Fitting a minibinder to the helical face of a bAvd-like protein

A protein surface that mixes oily and charged side chains sets a binder two chemical tasks. Nonpolar groups must be covered closely enough to exclude water, while the charged groups among them must either stay solvated or find a polar partner. The site considered here, on a bacterial bAvd-like domain-containing protein, is of this kind. Its helices display leucine, valine and alanine among glutamate, arginine and lysine, and a neighbouring loop adds aromatic and basic side chains.

The target sequence is: MSTNTTNPQAAIHHKCRELILLLNVNLNHFPRHEKYGLCQEIRQAVYDVLAGIVECQKRYHNKTSLSKLDVRHEQLRTFVNLAFELGYFEFEHHKRARSAAESLRRYTAVSVLINELGAMIGGWIRSLRASPQAE

The starting binder, 85 residues long, is: GVNIFDFPERALIVFEDEDGDQIAIFFPKSSAREVLEYVEYVIETGEKLDPDADLSPDIVLVGDDVKASEEDLERARDFLRRVLS

Folding the sequences together gives this model.
């Protein structure tokens, strides 16, 4: 899969995997009642992004696939922002009380990765427009 | 145990104790020295890894207080030393 770390498409895989791992450690601390709710939606959304990256890499003509990937990425951001708005990055079931500042730090680390991934998707779309793909 | 994920610009270290409680340390490699100093402090003192530890804002701690085994802490220390070498 990620056979060349200097390859822009390999870099997108790296970023997406980094985001998945960080999201999973945070999701483990969301309320149990969200296990099959928002937690499942976020996991599905980020896995859909990963699958979308693979599809874009395998298609000869990937304009439509890249547009779909862009939408999936925005859907992921939307669900993560909702989780933050609902207070789930506060980890209320923890052994110790957590401050709003720590909640913001946890969310911000995830949001930075989502933004970096978005920038890579945008760059990929730009490279497609510069491509000699006439069809 | 301890799981270490080595990314190009960042790293993620996840400690888990016998109760299944976890603490994750997510940091840019430019901050690896401060993470190393924290791990060495924990080894020396025997304290739990603390998700509220006062570290630079770039270092993100996620999870519970975890009493990591000496072996797991030494693995993390060795990784951090390799990053800094």
């Amino acid at each position: 899969m990620s056979t060349n770390t200097t390859n822009p498409q390999a870099a997108i895989h790296h970023k997406c995997r980094e985001l998945i791992l960080l999201l999973n450690v945070n999701l483990n601390h969301f309320p149990r009642h969200e296990k099959y709710g928002l937690c499942q939606e976020i996991r599905q959304a980020v896995y859909d992004v990963l699958a979308g990256i693979v599809e874009c890499q395998k298609r000869y003509h990937n304009k439509t696939s890249l547009s779909k990937l862009d939408v999936r990425h925005e859907q992921l951001r939307t669900f993560v922002n909702l989780a933050f708005e609902l207070g789930y990055f506060e980890f209320e079931h923890h052994k110790r009380a957590r401050s709003a500042a720590e909640s913001l730090r946890r969310y911000t680390a995830v949001s930075v990765l989502i933004n970096e991934l978005g920038a890579m998707i945008g760059g990929w779309i730009r490279s497609l427009r510069a491509s000699p793909q006439a069809e | 145990g301890v799981n270490i994920f080595d990314f190009p610009e960042r790293a993620l270290i996840v400690f888990e104790d016998e109760d299944g409680d976890q603490i994750a340390i997510f940091f840019p490699k430019s901050s690896a020295r401060e993470v190393l100093e924290y791990v060495e402090y924990v080894i020396e003192t025997g304290e739990k890894l603390d998700p509220d530890a006062d570290l630079s804002p770039d270092i993100v701690l996620v999870g519970d207080d975890v009493k990591a085994s000496e072996e797991d802490l030494e693995r993390a220390r060795d990784f951090l030393r390799r990053v800094l070498s």

All structures and outcomes here are computed by a structure prediction model, and none has been measured in the laboratory.

In the starting complex, the binder presents its strands and adjoining loops to the target's helices. Binder Phe5, Phe7 and Leu12 gather around target Leu21, and binder Phe26 lies against target Glu18, Leu22 and Leu113. Binder Ala24 and Val62 meet target Val25, with Val62 also reaching Asn26, Phe91 and Arg106. Each trial makes one substitution in the best design so far, called the reference, which is initially the starting binder.

Trial 1 changes binder Arg10, in the second strand, to His. The variant's predicted affinity for the target is lower than that of the reference. Arg10 forms salt bridges with target Glu18 and Glu116, although it also lies near the like charge of target Lys15. The variant cannot be placed on the target with confidence, so its contacts are unknown. Histidine is shorter and mostly uncharged at neutral pH, and it probably cannot serve both glutamates in this arrangement.

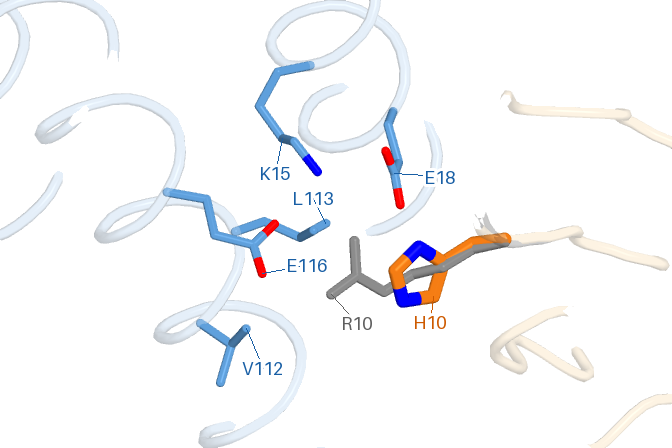
Arg10 to His laid onto the earlier design's pose near target Lys15, Glu18 and Glu116, with the old side chain in gray, the new one in orange and target residues in blue. In every panel, a dashed line is a polar contact in that particular model; a bond that most other predictions lack is treated as absent in the text.

Trial 2 changes binder Arg10 to Trp, and the model reports severely impaired binding. Again no dependable pose emerges. The indole ring can donate a hydrogen bond, but it is rigid, bulky and neutral, and so seems a poor replacement for a flexible cation lying between target Glu18 and Glu116.

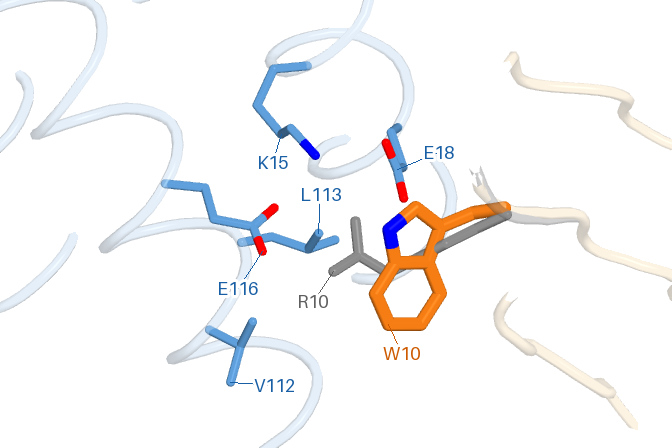
Arg10 to Trp laid onto the earlier design's pose, with target Lys15, Glu18, Val112, Leu113 and Glu116.

In trial 3, with binder Val60 changed to Trp, the predicted affinity falls sharply. Val60, in the fourth strand, rests against target Arg106 and Ala109. A small target residue such as alanine might appear to leave room for a larger partner, but it also lets the helix approach closely. The variant's placement is uncertain, and crowding against that helix is a plausible cause.

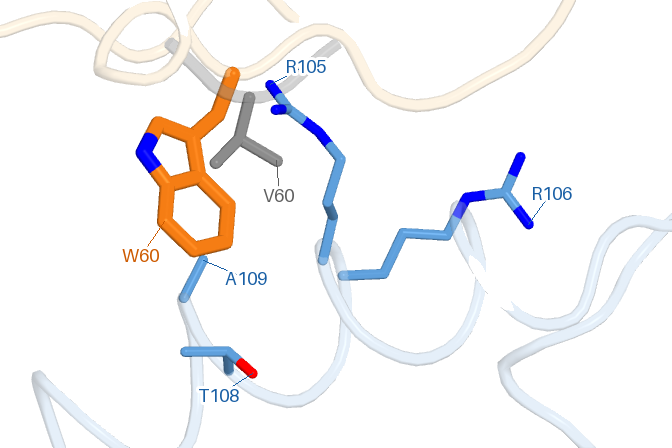
Val60 to Trp, with target Arg105, Arg106, Thr108 and Ala109.

Trial 4 gives the Val14 to Ala variant of the binder, which is expected to associate about as readily as the reference. Val14, in the second strand, only grazes target Val25, and alanine makes no persistent contact. A backbone hydrogen bond between binder Ile59 and target Arg105 also disappears. Neither interaction seems to contribute much, and with no gain the substitution is set aside.

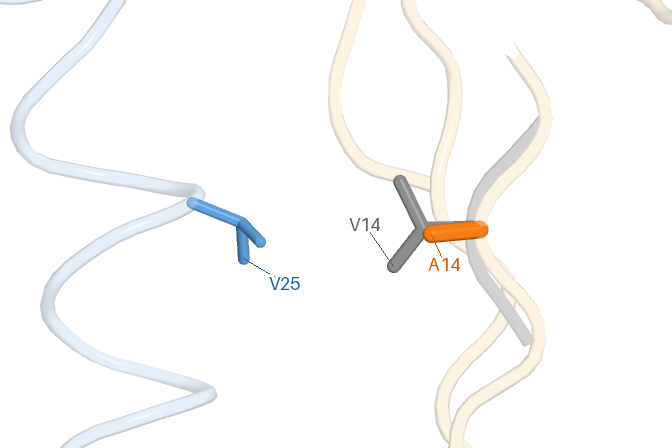
Val14 to Ala, with target Val25.

For trial 5, binder Gly63 to Lys, the computed affinity is lower than that of the reference. Gly63, in the fourth strand, lightly brushes target His29, Phe91 and His94. The lysine variant has no reliable pose. A long, charged side chain may be hard to accommodate beside these rings, or the backbone may need the conformational freedom of glycine.

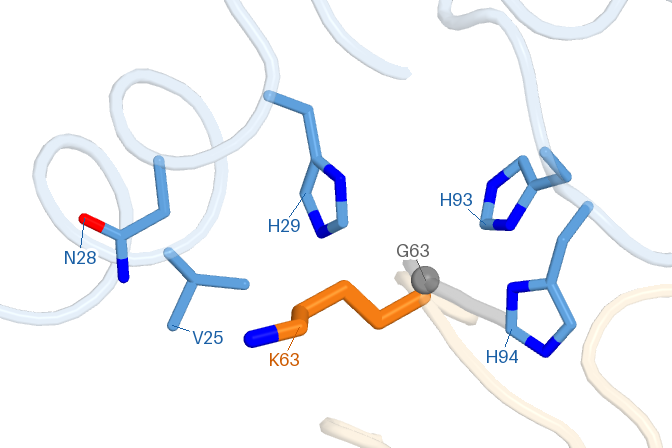
Gly63 to Lys, with target Val25, Asn28, His29, His93 and His94.

Trial 6 changes binder Asp21 to Ala, and the prediction is impaired binding. Asp21, in the third strand, has no lasting contact with the target, and the variant's position on the target is unresolved. The contacts do not explain this loss.

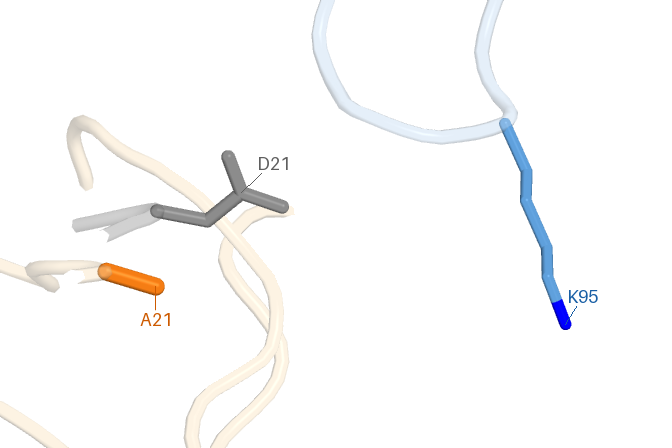
Asp21 to Ala, with target Lys95.

In trial 7, with binder Arg10 changed to Ile, the modelled affinity drops steeply. No trustworthy pose is obtained. Isoleucine offers neither charge nor a side-chain hydrogen bond to target Glu18 and Glu116, so the result is consistent with the starting arrangement depending on arginine's salt bridges.

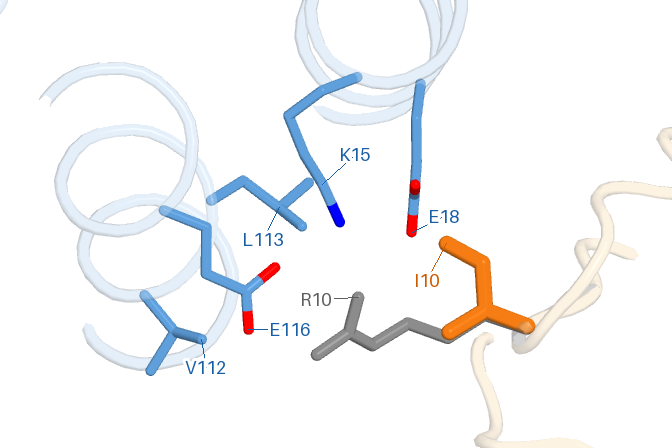
Arg10 to Ile laid onto the earlier design's pose, with target Lys15, Glu18, Val112, Leu113 and Glu116.

Trial 8 gives the Ala24 to Trp variant of the binder, which is predicted to associate far less readily than the reference. The methyl group of Ala24, in the third strand, sits against target Val25. The model cannot settle on a placement for the variant. Where a methyl group already reaches the target, an indole probably holds the surfaces apart.

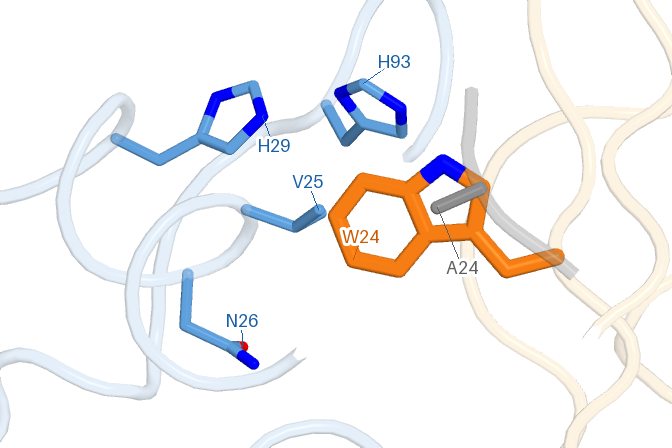
Ala24 to Trp, with target Val25, Asn26, His29 and His93.

For trial 9, binder Val60 to Ile, the predicted affinity is lower than that of the reference. Isoleucine keeps valine's branched shape and adds just one carbon, yet the fit against target Arg106 and Ala109 gives way to an uncertain pose. Together with the larger loss for tryptophan, this suggests little spare room here in the starting arrangement.

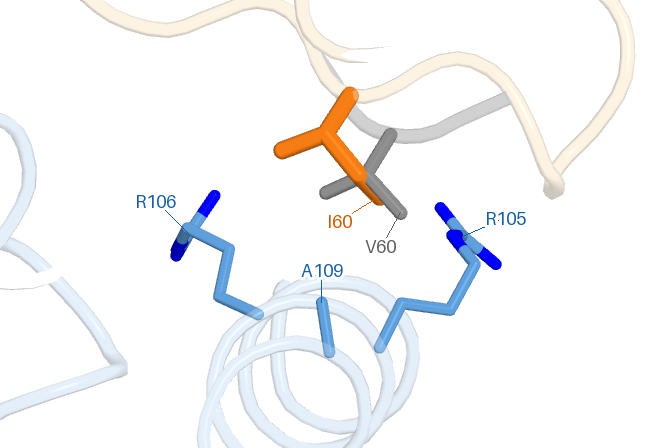
Val60 to Ile, with target Arg105, Arg106 and Ala109.

Trial 10 changes binder Arg10 to Tyr, and the model indicates impaired binding. This variant also lacks a dependable pose. A phenolic hydroxyl can donate a hydrogen bond to a carboxylate, but it cannot reproduce the salt bridges to target Glu18 and Glu116. Every replacement so far removes arginine's fixed positive charge, which may be their shared weakness, although the contacts do not show why histidine and tyrosine cost less than tryptophan and isoleucine.

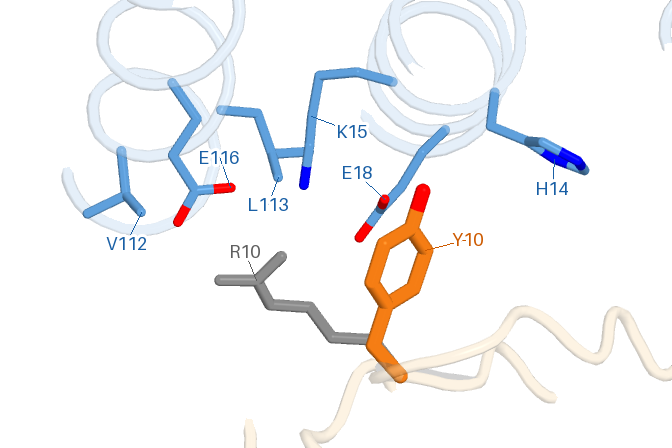
Arg10 to Tyr laid onto the earlier design's pose, with target His14, Lys15, Glu18 and Glu116.

In trial 11, with binder Phe7 changed to Ser, the predicted affinity rises greatly. Phe7, in a loop, lies against target Glu18 and Leu21, whereas serine makes only glancing contact with target Lys15. The binder as a whole shifts. Its Asn3 now packs against target Leu21, and its Phe5 gains contact with target Arg17 and Glu18. Binder Leu12 leaves Leu21, while binder Arg10 loses both its salt bridge to Glu18 and its unfavourable proximity to Lys15.

Since serine itself contributes so little contact, the gain probably comes from this reseating. The phenyl ring may have been propping the binder in a poorer position, which would show how a residue can make nonpolar contacts and still be a hindrance. The Ser7 variant becomes the reference.

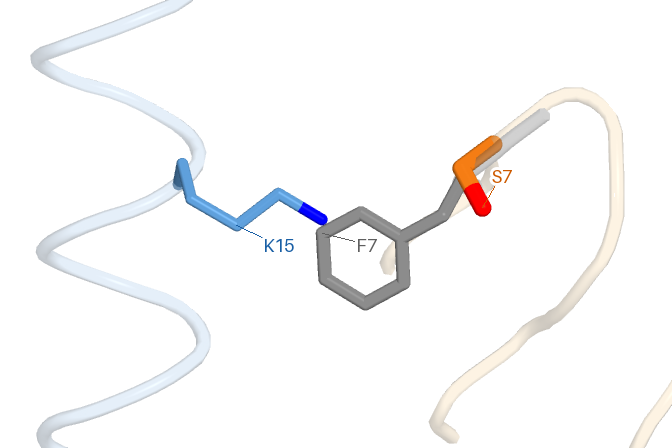
Phe7 to Ser beside target Lys15, with the old binder laid onto the new pose.

Trial 12 gives the Asp52 to Asn variant of the binder, which is expected to associate about as readily as the new reference. Asp52, in a loop, packs against target Arg96 and holds it through a salt bridge and a backbone hydrogen bond. The neutral asparagine instead hydrogen-bonds to the backbone of target His93. The new bond may offset the loss, or the salt bridge may be worth little, as is common where water competes for the charges. Asp52 is retained.

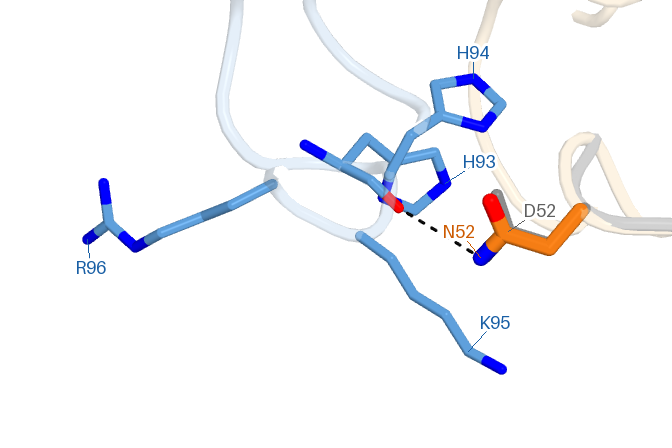
Asp52 to Asn, with target His93, His94, Lys95 and Arg96.

For trial 13, binder Pro51 to Tyr, the computed affinity is lower than that of the reference. Pro51 rests on target His93. Tyrosine keeps that contact, extends to target His94 and hydrogen-bonds to its backbone, so the contacts alone do not account for the decline. One possibility is that proline's ring holds the binder loop in a useful shape.

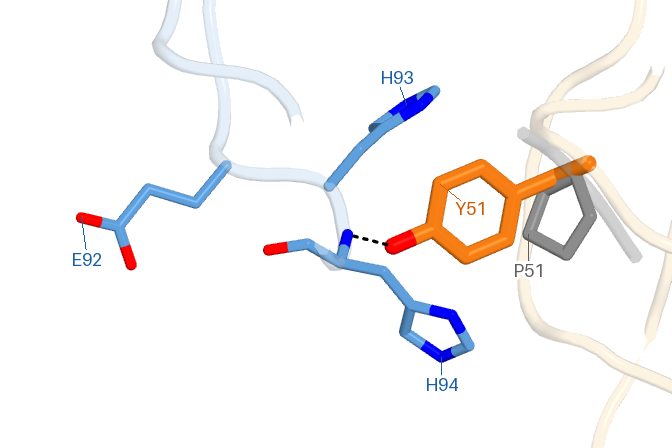
Pro51 to Tyr, with target Glu92, His93 and His94.

Trial 14 changes binder Ala53 to Asp, and the model reports essentially unaltered binding. Ala53, in the same loop, makes no regular contact with the target. Aspartate comes only into fleeting contact with target Arg96 and forms no salt bridge, while binder Val60 loses its packing on target Ala109. An opposite charge merely placed in the neighbourhood seems to add little, and the substitution is not kept.

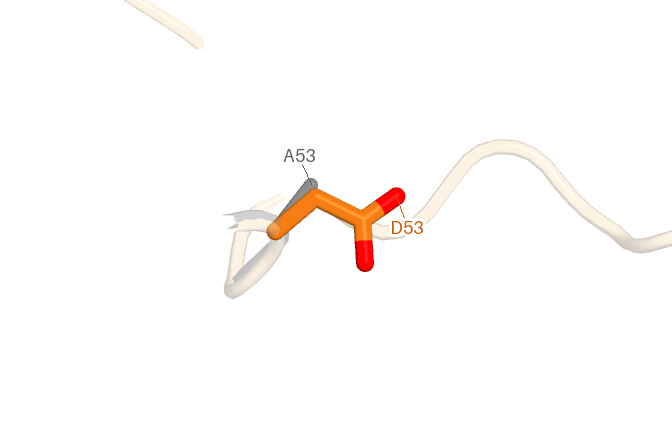
Ala53 to Asp, with no target residue close enough to be drawn.

In trial 15, with binder Leu12 changed to Phe, the predicted affinity falls sharply. In the reference, this second-strand leucine lies against target Glu18 and Leu22. Phenylalanine keeps those neighbours and adds target Leu21, but binder Phe5 loses its contact with target Arg17. The larger ring may disturb the seating that arose with Ser7, which brought that Phe5 contact and took position 12 away from Leu21.

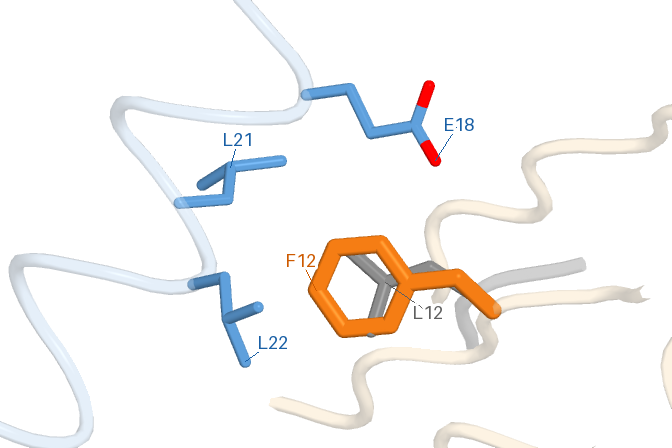
Leu12 to Phe, with target Glu18, Leu21 and Leu22.

Trial 16 gives the Val60 to Leu variant of the binder, which is predicted to associate about as readily as the reference. Val60 now rests on target Arg105 and Ala109, and leucine exchanges Ala109 for Arg106. Binder Pro57 and Ile59 gain backbone hydrogen bonds to Arg105, but binder Arg10 leaves target Val112 and returns to the vicinity of Lys15. These changes may cancel, and Val60 stays. Because isoleucine was tested before the pose shifted, leucine's milder outcome could reflect either its shape or its new surroundings.

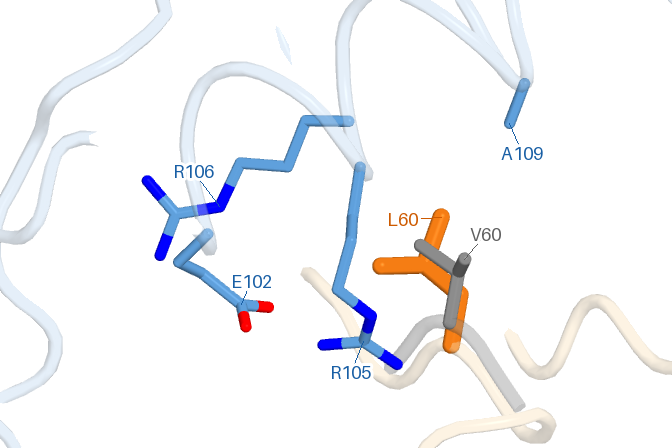
Val60 to Leu, with target Glu102, Arg105, Arg106 and Ala109.

For trial 17, binder Phe26 to Ile, the modelled affinity is lower than that of the reference. From the third strand, Phe26 spans target Leu22, Ala109 and Leu113. Isoleucine keeps Leu22 and Ala109 but falls short of Leu113. Binder Val60 also loses Ala109, and binder Arg10 moves off target Val112 and close to Lys15. This nonpolar patch appears to need the reach of the aromatic ring.

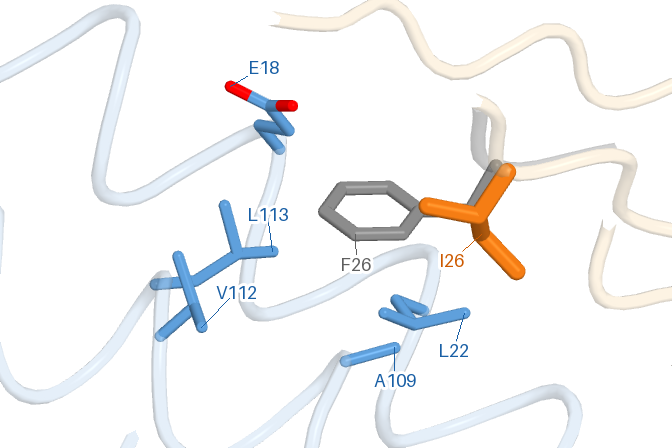
Phe26 to Ile, with target Leu22, Ala109, Val112 and Leu113.

Trial 18 changes binder Arg10 to His, this time alongside Ser7, and the prediction is improved binding. In the reference, Arg10 packs on target Val112 and forms a salt bridge with Glu116. Histidine packs against Glu116 and hydrogen-bonds to it, and binder Ser7 gains a hydrogen bond to target Lys15. The same substitution lowered predicted affinity in trial 1, when arginine also paired with Glu18. With that pairing already gone, a compact, mostly neutral side chain can apparently satisfy Glu116 while making it easier for Lys15 to approach the serine. A substitution must therefore be judged in its current surroundings, and here His10 is carried forward.

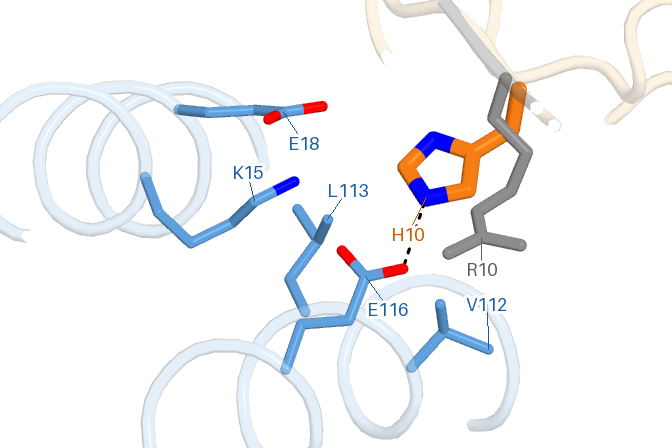
Arg10 to His, with target Lys15, Glu18, Val112, Leu113 and Glu116.

The best design overall combines Phe7 to Ser with Arg10 to His. Its predicted binding is far better than that of the starting binder, and its interface is modelled with confidence.

Its sequence is: GVNIFDSPEHALIVFEDEDGDQIAIFFPKSSAREVLEYVEYVIETGEKLDPDADLSPDIVLVGDDVKASEEDLERARDFLRRVLS

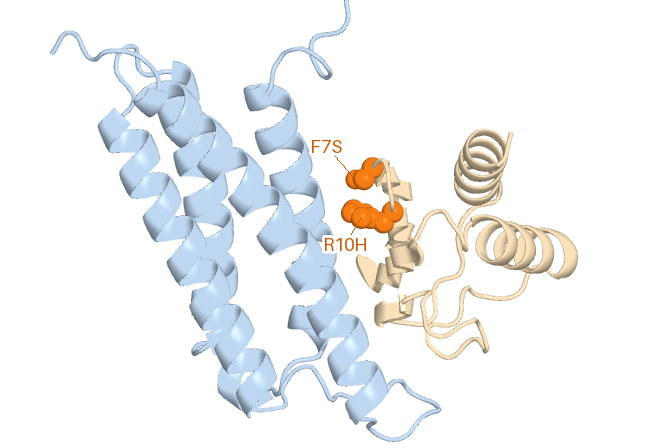
The whole final complex, with the target in pale blue, the binder in pale orange and the side chains that differ from the start as orange spheres.

The predictions favor a closely fitted, largely nonpolar centre against this target. Binder Phe5 covers target His14, Arg17, Glu18 and Leu21, with Asn3 also on Leu21. Binder Leu12 meets Glu18 and Leu22, and Phe26 covers Ala109, Val112 and Leu113. Binder Gln22, Ala24 and Val62 surround target Val25, with Val62 extending to Asn26, Phe91 and Arg106. Of these, the substitutions tested support an aromatic ring at 26, leucine over phenylalanine at 12 and a small residue at 24. Position 60, against target Arg105, suits valine and tolerates leucine in the shifted pose.

Around that centre, the predictions favor compact polar partners: serine at binder position 7 for target Lys15 and, once that serine is present, histidine at 10 for target Glu116. Binder Pro57 holds target Arg105 through a backbone hydrogen bond, while Pro51 and a polar residue at 52, aspartate or asparagine, meet the target loop around His93. The choices to avoid are large rings at binder positions 7, 12, 24, 51 and 60, lysine in place of Gly63, alanine in place of Asp21, and removal of Arg10 while it still bridges target Glu18 and Glu116.